# Side-chain edits in a minibinder against phage tail protein X

The target was phage tail protein X from Alphaproteobacteria.

Target sequence: MDSVRAIEGDTLDALIWRARGLGPVDLPAVLAANPGLAALGPVLPKGTPVRLPDTPTPAAKVRDTLNLWD

Starting binder sequence: SPEKKEVALPFSKKYIIILELSKYPDGAKVALLYLQKIGDKSIPAQPHFTLIKYPNGAINSRIYLLDPDVDEKLVEEAIKKAKDVIKDFLNQ

Every structure and every effect on binding described here was computed rather than measured.

## Design 1: p.Thr50Tyr

The edit p.Thr50Tyr gave a design inferior by the score to its parent, the starting sequence. Thr50, on the binder's fourth strand, had rested against target Pro24 and Leu27. With tyrosine there, the binder could not be placed reliably, perhaps because this parent did not accommodate so large a ring. Threonine stayed.

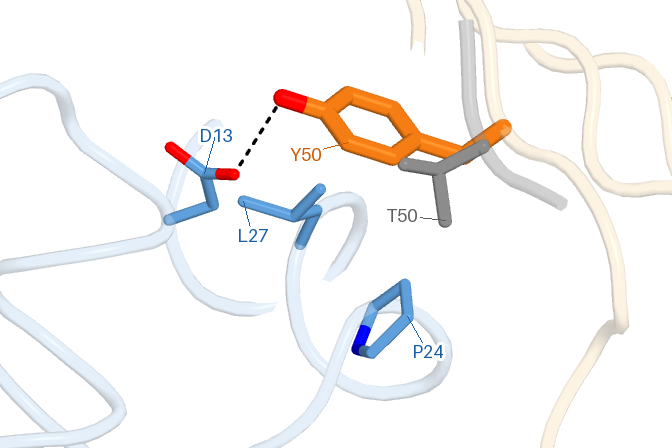
The p.Thr50Tyr site, with the old side chain in gray, the new one in orange, and target Asp13, Pro24 and Leu27 in blue. The close-ups each come from a single predicted structure, whose polar contacts are dashed; the discussion ignores those that don't recur across predictions.

## Design 2: p.Tyr64Ile

With p.Tyr64Ile, the design was far inferior by the score, and the parent was retained. Tyr64, on the binder's fifth strand, had hydrogen-bonded to target Asp13 and lain against Pro24. Isoleucine has neither the hydroxyl nor the reach of tyrosine, which may explain why the variant yielded no trustworthy model of the complex.

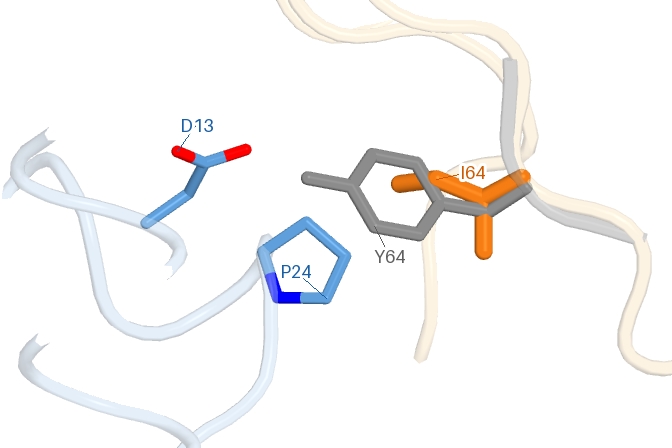
The p.Tyr64Ile variant overlaid on the parent's pose, beside target Asp13 and Pro24.

## Design 3: p.Leu66Gln

The p.Leu66Gln design was superior by the score and became the parent. Neither leucine nor glutamine at this binder loop position kept a consistent contact with the target, so the contacts did not explain the gain. A polar amide may have suited the loop's surroundings better than a hydrophobic side chain.

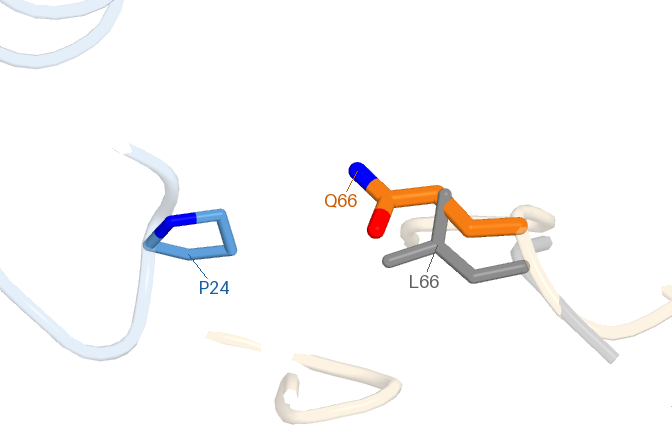
The p.Leu66Gln site, shown with target Pro24.

## Design 4: p.Tyr54Phe

Introducing p.Tyr54Phe made the design far inferior by the score. Tyr54, on the binder's fourth strand, had covered Ala38, Gly41 and Pro42 of the target. Phenylalanine lacks only the hydroxyl, yet the binder's placement became uncertain. No hydrogen bond from that hydroxyl to the target had been seen, leaving its role unclear. The edit was dropped.

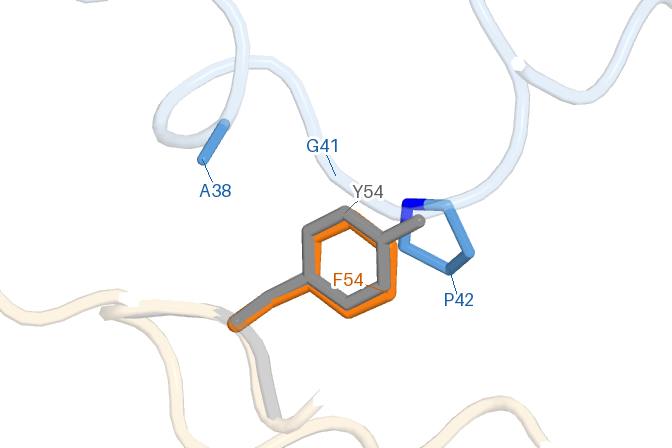
The p.Tyr54Phe variant laid onto the parent's pose, with target Ala38, Gly41 and Pro42.

## Design 5: p.Lys41Leu

By the score, p.Lys41Leu was inferior to the parent and was not kept. The backbone of Lys41, in a binder loop, had hydrogen-bonded to the backbone of target Arg63. Leu41 made no lasting contact, although binder Gln46 gained one with target Pro24. Since leucine offers the same backbone groups, the edit may have acted by changing how the loop lay.

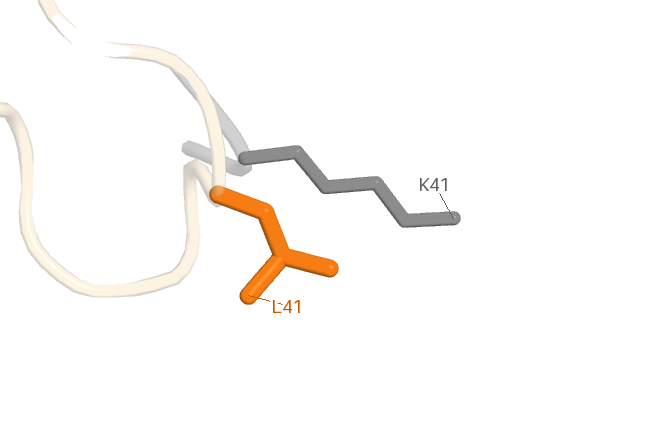
The p.Lys41Leu site with the parent laid onto the new pose, and no target residue near enough to be drawn.

## Design 6: p.Arg62Met

The design carrying p.Arg62Met was far inferior by the score. Arg62, on the binder's fifth strand, had formed a salt bridge with target Asp13. Methionine is long and flexible but uncharged, and losing the charge pair was a likely reason that no dependable complex emerged. The parent kept its arginine.

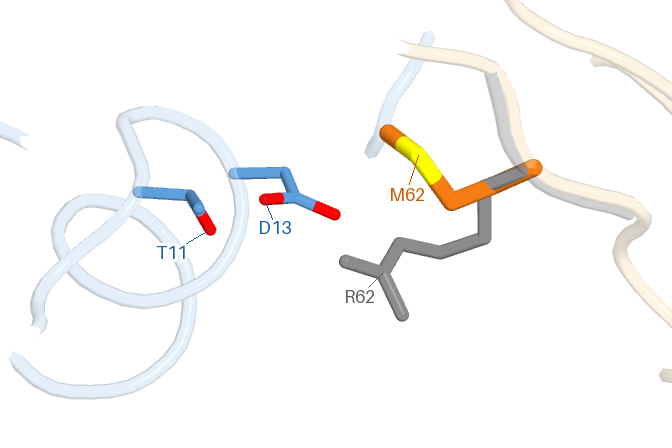
The p.Arg62Met variant superposed on the parent's pose, near target Thr11 and Asp13.

## Design 7: p.Asn60Tyr

The edit p.Asn60Tyr proved superior by the score. Asn60, on the binder's fifth strand, had only grazed target Thr11 and Pro42. Tyr60 packed against both, as well as Asp13, and hydrogen-bonded to Asp13. The longer side chain apparently spanned a gap, offering a ring for packing and a hydroxyl for the acidic group. Binder Pro55 lost its contact with target Ala39. The new parent carried Tyr60 and Gln66.

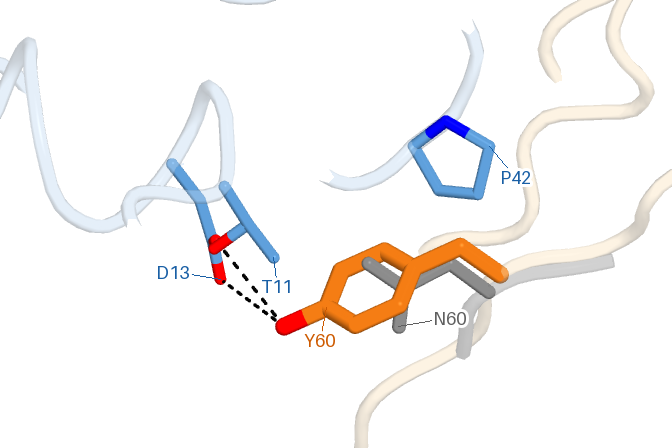
The p.Asn60Tyr site among target Thr11, Asp13 and Pro42.

## Design 8: p.Tyr54Phe

Made on the parent containing Tyr60, p.Tyr54Phe was inferior by the score, so tyrosine remained. Phe54 still met target Ala38, Gly41 and Pro42, but the binder shifted. Its Pro55 regained target Ala39, while its Glu20 lost a salt bridge with target Lys61. Binder Gln36 and Ile43 also came away from target Thr65 and Lys61, respectively. The cost may therefore have lain in how the whole binder sat, even with the local packing preserved.

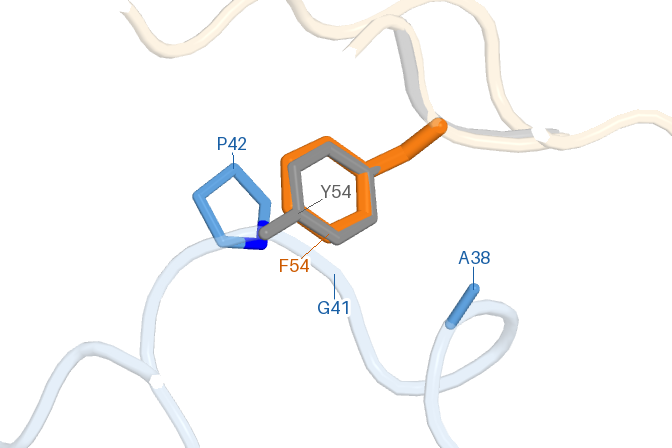
The p.Tyr54Phe site with the parent overlaid on the new pose, beside target Ala38, Gly41 and Pro42.

## Design 9: p.Ser42Glu

With p.Ser42Glu, the design was about level with the parent by the score. Ser42, in a binder loop, had touched target Val62, whereas glutamate found no regular partner. Binder Glu6, Pro10 and Ile16 also lost their respective contacts with target Arg63, Trp69 and Thr65, which suggested that these contributed little. The edit was not carried forward.

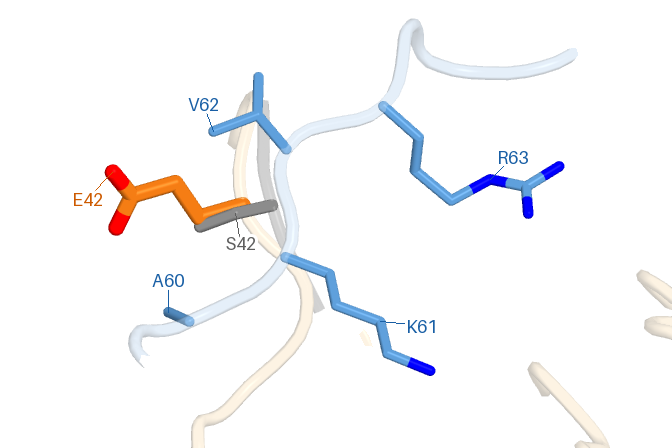
The p.Ser42Glu site alongside target Ala60, Lys61, Val62 and Arg63.

## Design 10: p.Tyr34Ala

The p.Tyr34Ala design came out far inferior by the score and was set aside. Tyr34, on the binder's third strand, had merely brushed target Val25 and Lys61, yet the alanine variant had no well-defined position on the target. Such light contacts did not account for the loss. The ring may have supported the binder's own fold.

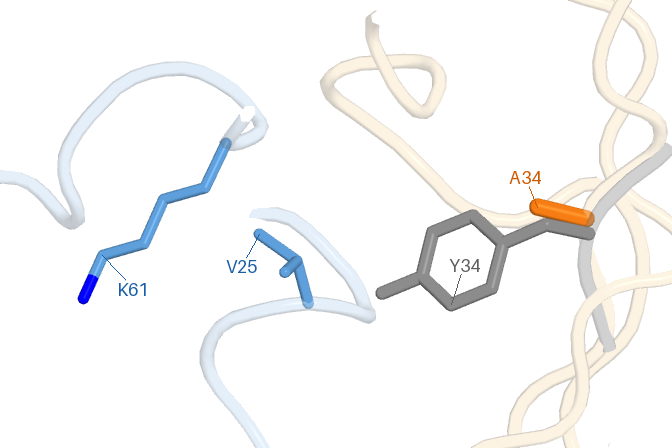
The p.Tyr34Ala site, shown with target Val25 and Lys61.

## Design 11: p.Ile52Arg

By the score, p.Ile52Arg was far inferior, and the parent stood. Ile52, on the binder's fourth strand, had been in marginal contact with target Leu27 and Leu31. The arginine variant could not be modelled on the target with confidence, plausibly because a long, charged side chain is costly to bury beside leucines.

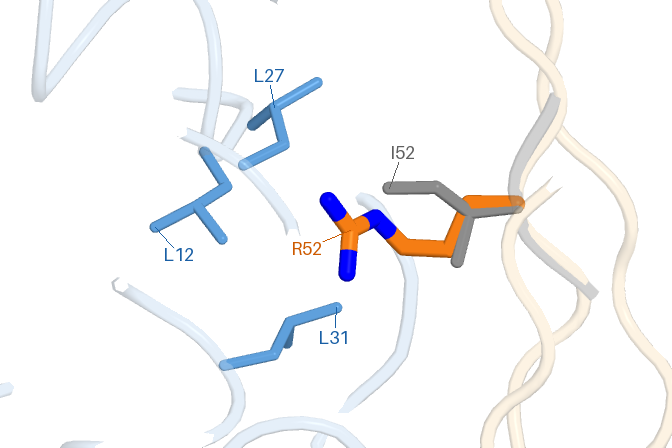
The p.Ile52Arg variant laid onto the parent's pose, near target Leu12, Leu27 and Leu31.

## Design 12: p.Thr50Tyr

On the parent containing Tyr60 and Gln66, p.Thr50Tyr was superior by the score. Binder Thr50 had contacted only Leu27 of the target. Tyr50 lay against Asp13, Pro24 and Leu27 and hydrogen-bonded to Asp13, matching a partly hydrophobic, partly acidic surface.

The binder also moved. Its Ile52 settled against target Leu27, its Pro55 regained Ala39, and its Tyr60 added a hydrogen bond to Thr11. Binder Glu6, Pro10 and Ile16 parted from target Arg63, Trp69 and Thr65.

The same edit had been inferior in design 1, so its value evidently depended on Tyr60, Gln66 or both. Tyr50 joined them in the new parent.

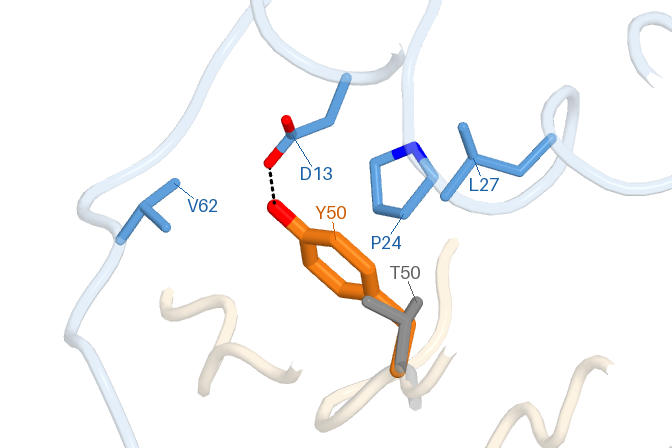
The p.Thr50Tyr site with the parent laid onto the new pose, among target Asp13, Pro24, Leu27 and Val62.

## Design 13: p.Ala58Ser

The edit p.Ala58Ser left the design roughly equal to the parent by the score. On the binder's fifth strand, alanine and serine both sat against target Pro42. Either small side chain seemed to fit, with no evident benefit from the hydroxyl, and alanine was kept.

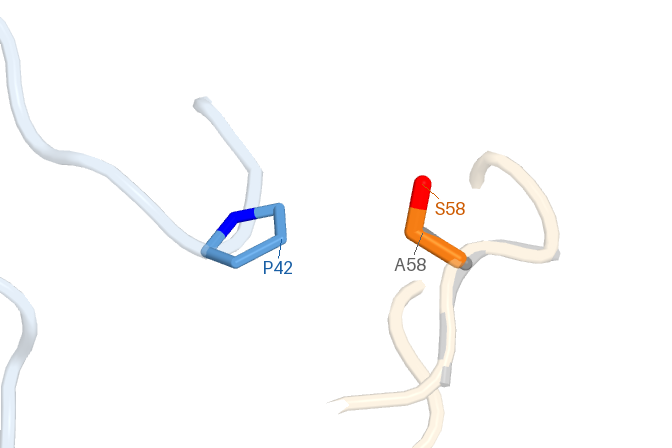
The p.Ala58Ser site with the parent superposed on the new pose, beside target Pro42.

## Design 14: p.Gln66Leu

The reversion p.Gln66Leu was far inferior by the score, so glutamine stayed. Gln66, in its binder loop, had scarcely reached target Ala60, but restoring leucine left the arrangement of the complex in doubt. As in design 3, glutamine was preferred without a clear explanation in the contacts, possibly through an effect on the loop itself.

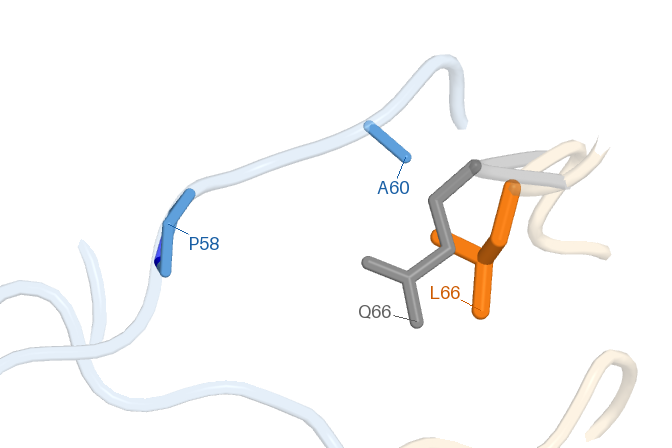
The p.Gln66Leu variant overlaid on the parent's pose, with target Pro58 and Ala60.

## Design 15: p.Leu65Arg

The p.Leu65Arg design was comparable to the parent by the score and was not adopted. Leu65, on the binder's fifth strand, had packed against target Lys61 and shared a backbone hydrogen bond with it. Arg65 held no persistent contact, and the binder changed position. This end of the strand pairing appeared able to loosen at little cost.

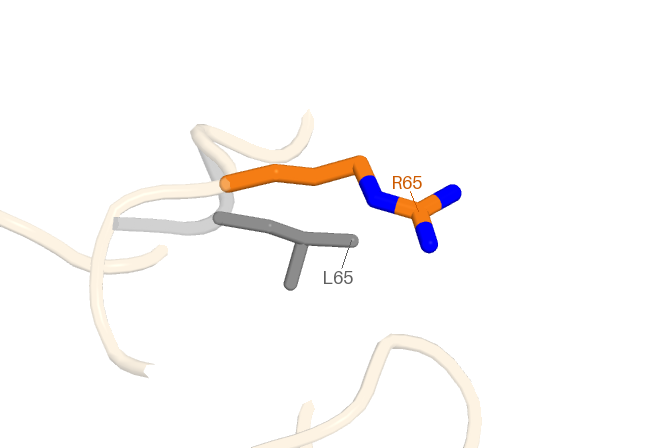
The p.Leu65Arg site with the parent laid onto the new pose, and no target residue within drawing distance.

## Design 16: p.Ala28Lys

Introducing p.Ala28Lys gave a design far inferior by the score. Ala28, on the binder's third strand, had lightly touched target Ala38, and the lysine variant produced no convincing complex. A long, charged side chain probably fitted poorly beside this largely nonpolar part of the target. The parent was unchanged.

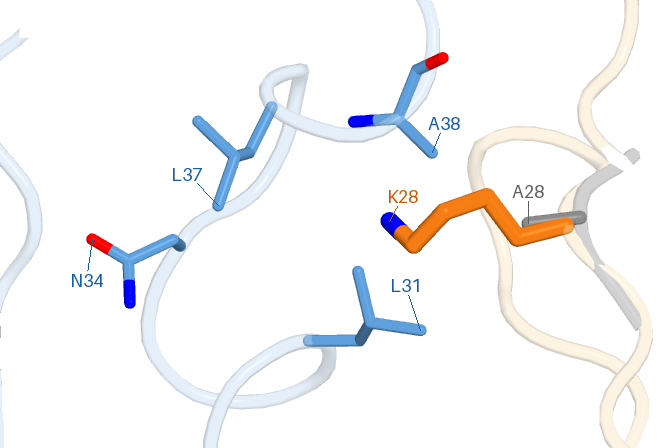
The p.Ala28Lys variant laid onto the parent's pose, near target Leu31, Asn34, Leu37 and Ala38.

## Design 17: p.Tyr34Ile

With p.Tyr34Ile, the design was far inferior by the score, and tyrosine was retained. Binder Tyr34 had made only glancing contact with target Val25, yet isoleucine, like alanine before it, left the binder without a reliable placement. Hydrophobic bulk alone seemed insufficient. The ring or its hydroxyl may have had a structural role that the target contacts did not reveal.

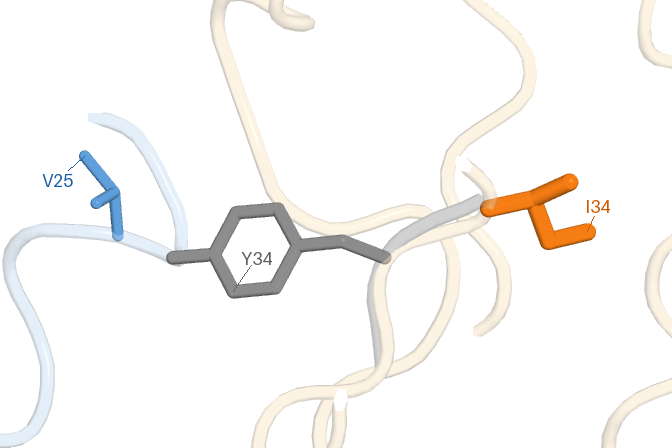
The p.Tyr34Ile variant superposed on the parent's pose, beside target Val25.

## The combination of p.Thr50Tyr, p.Asn60Tyr and p.Leu66Gln

Design 12 was the best overall. It was far superior to the starting design by the score, and its interface was predicted with confidence.

Final binder sequence: SPEKKEVALPFSKKYIIILELSKYPDGAKVALLYLQKIGDKSIPAQPHFYLIKYPNGAIYSRIYLQDPDVDEKLVEEAIKKAKDVIKDFLNQ

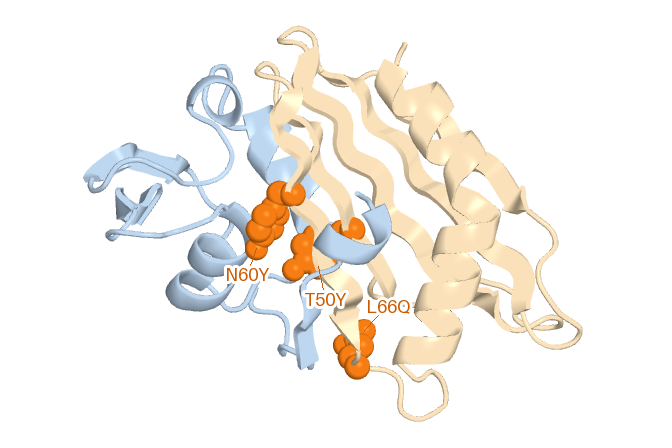
The whole final complex, with the target in pale blue, the binder in pale orange, and the side chains from p.Thr50Tyr, p.Asn60Tyr and p.Leu66Gln as orange spheres.

## What this target wants from a binder

The predictions favored surrounding target Asp13 with a positive charge and hydroxyl-bearing rings. Binder Arg62 supplied the salt bridge, while Tyr50 and Tyr60 combined hydrogen bonds with packing. Tyr50 was favored only once Tyr60 and Gln66 were present. Tyrosine was also preferred to isoleucine at binder position 64, where in the final model it met target Pro24, Ala60 and Val62 and hydrogen-bonded to the backbone of Pro58.

On the target's nonpolar surface from Pro24 to Pro42, the models placed mostly aromatic and aliphatic binder residues, including Tyr24, Leu32, Pro47, Ile52, Tyr54 and Pro55, with small side chains at positions 28 and 58. The binder's fifth strand paired with the target backbone at Lys61, Arg63 and Thr65. Binder Glu72 formed a salt bridge with target Arg63, and hydrophobic binder residues such as Leu51, Ile59 and Ile79 gathered around target Trp69, though no edit tested those side chains.

The predictions disfavored removing the charge at binder position 62, putting long, positive side chains at 28 or 52, and placing leucine at loop positions 41 or 66. They also favored keeping the whole tyrosine at 34 and 54 and glutamine at 66, even though direct contacts with the target gave little sign of why.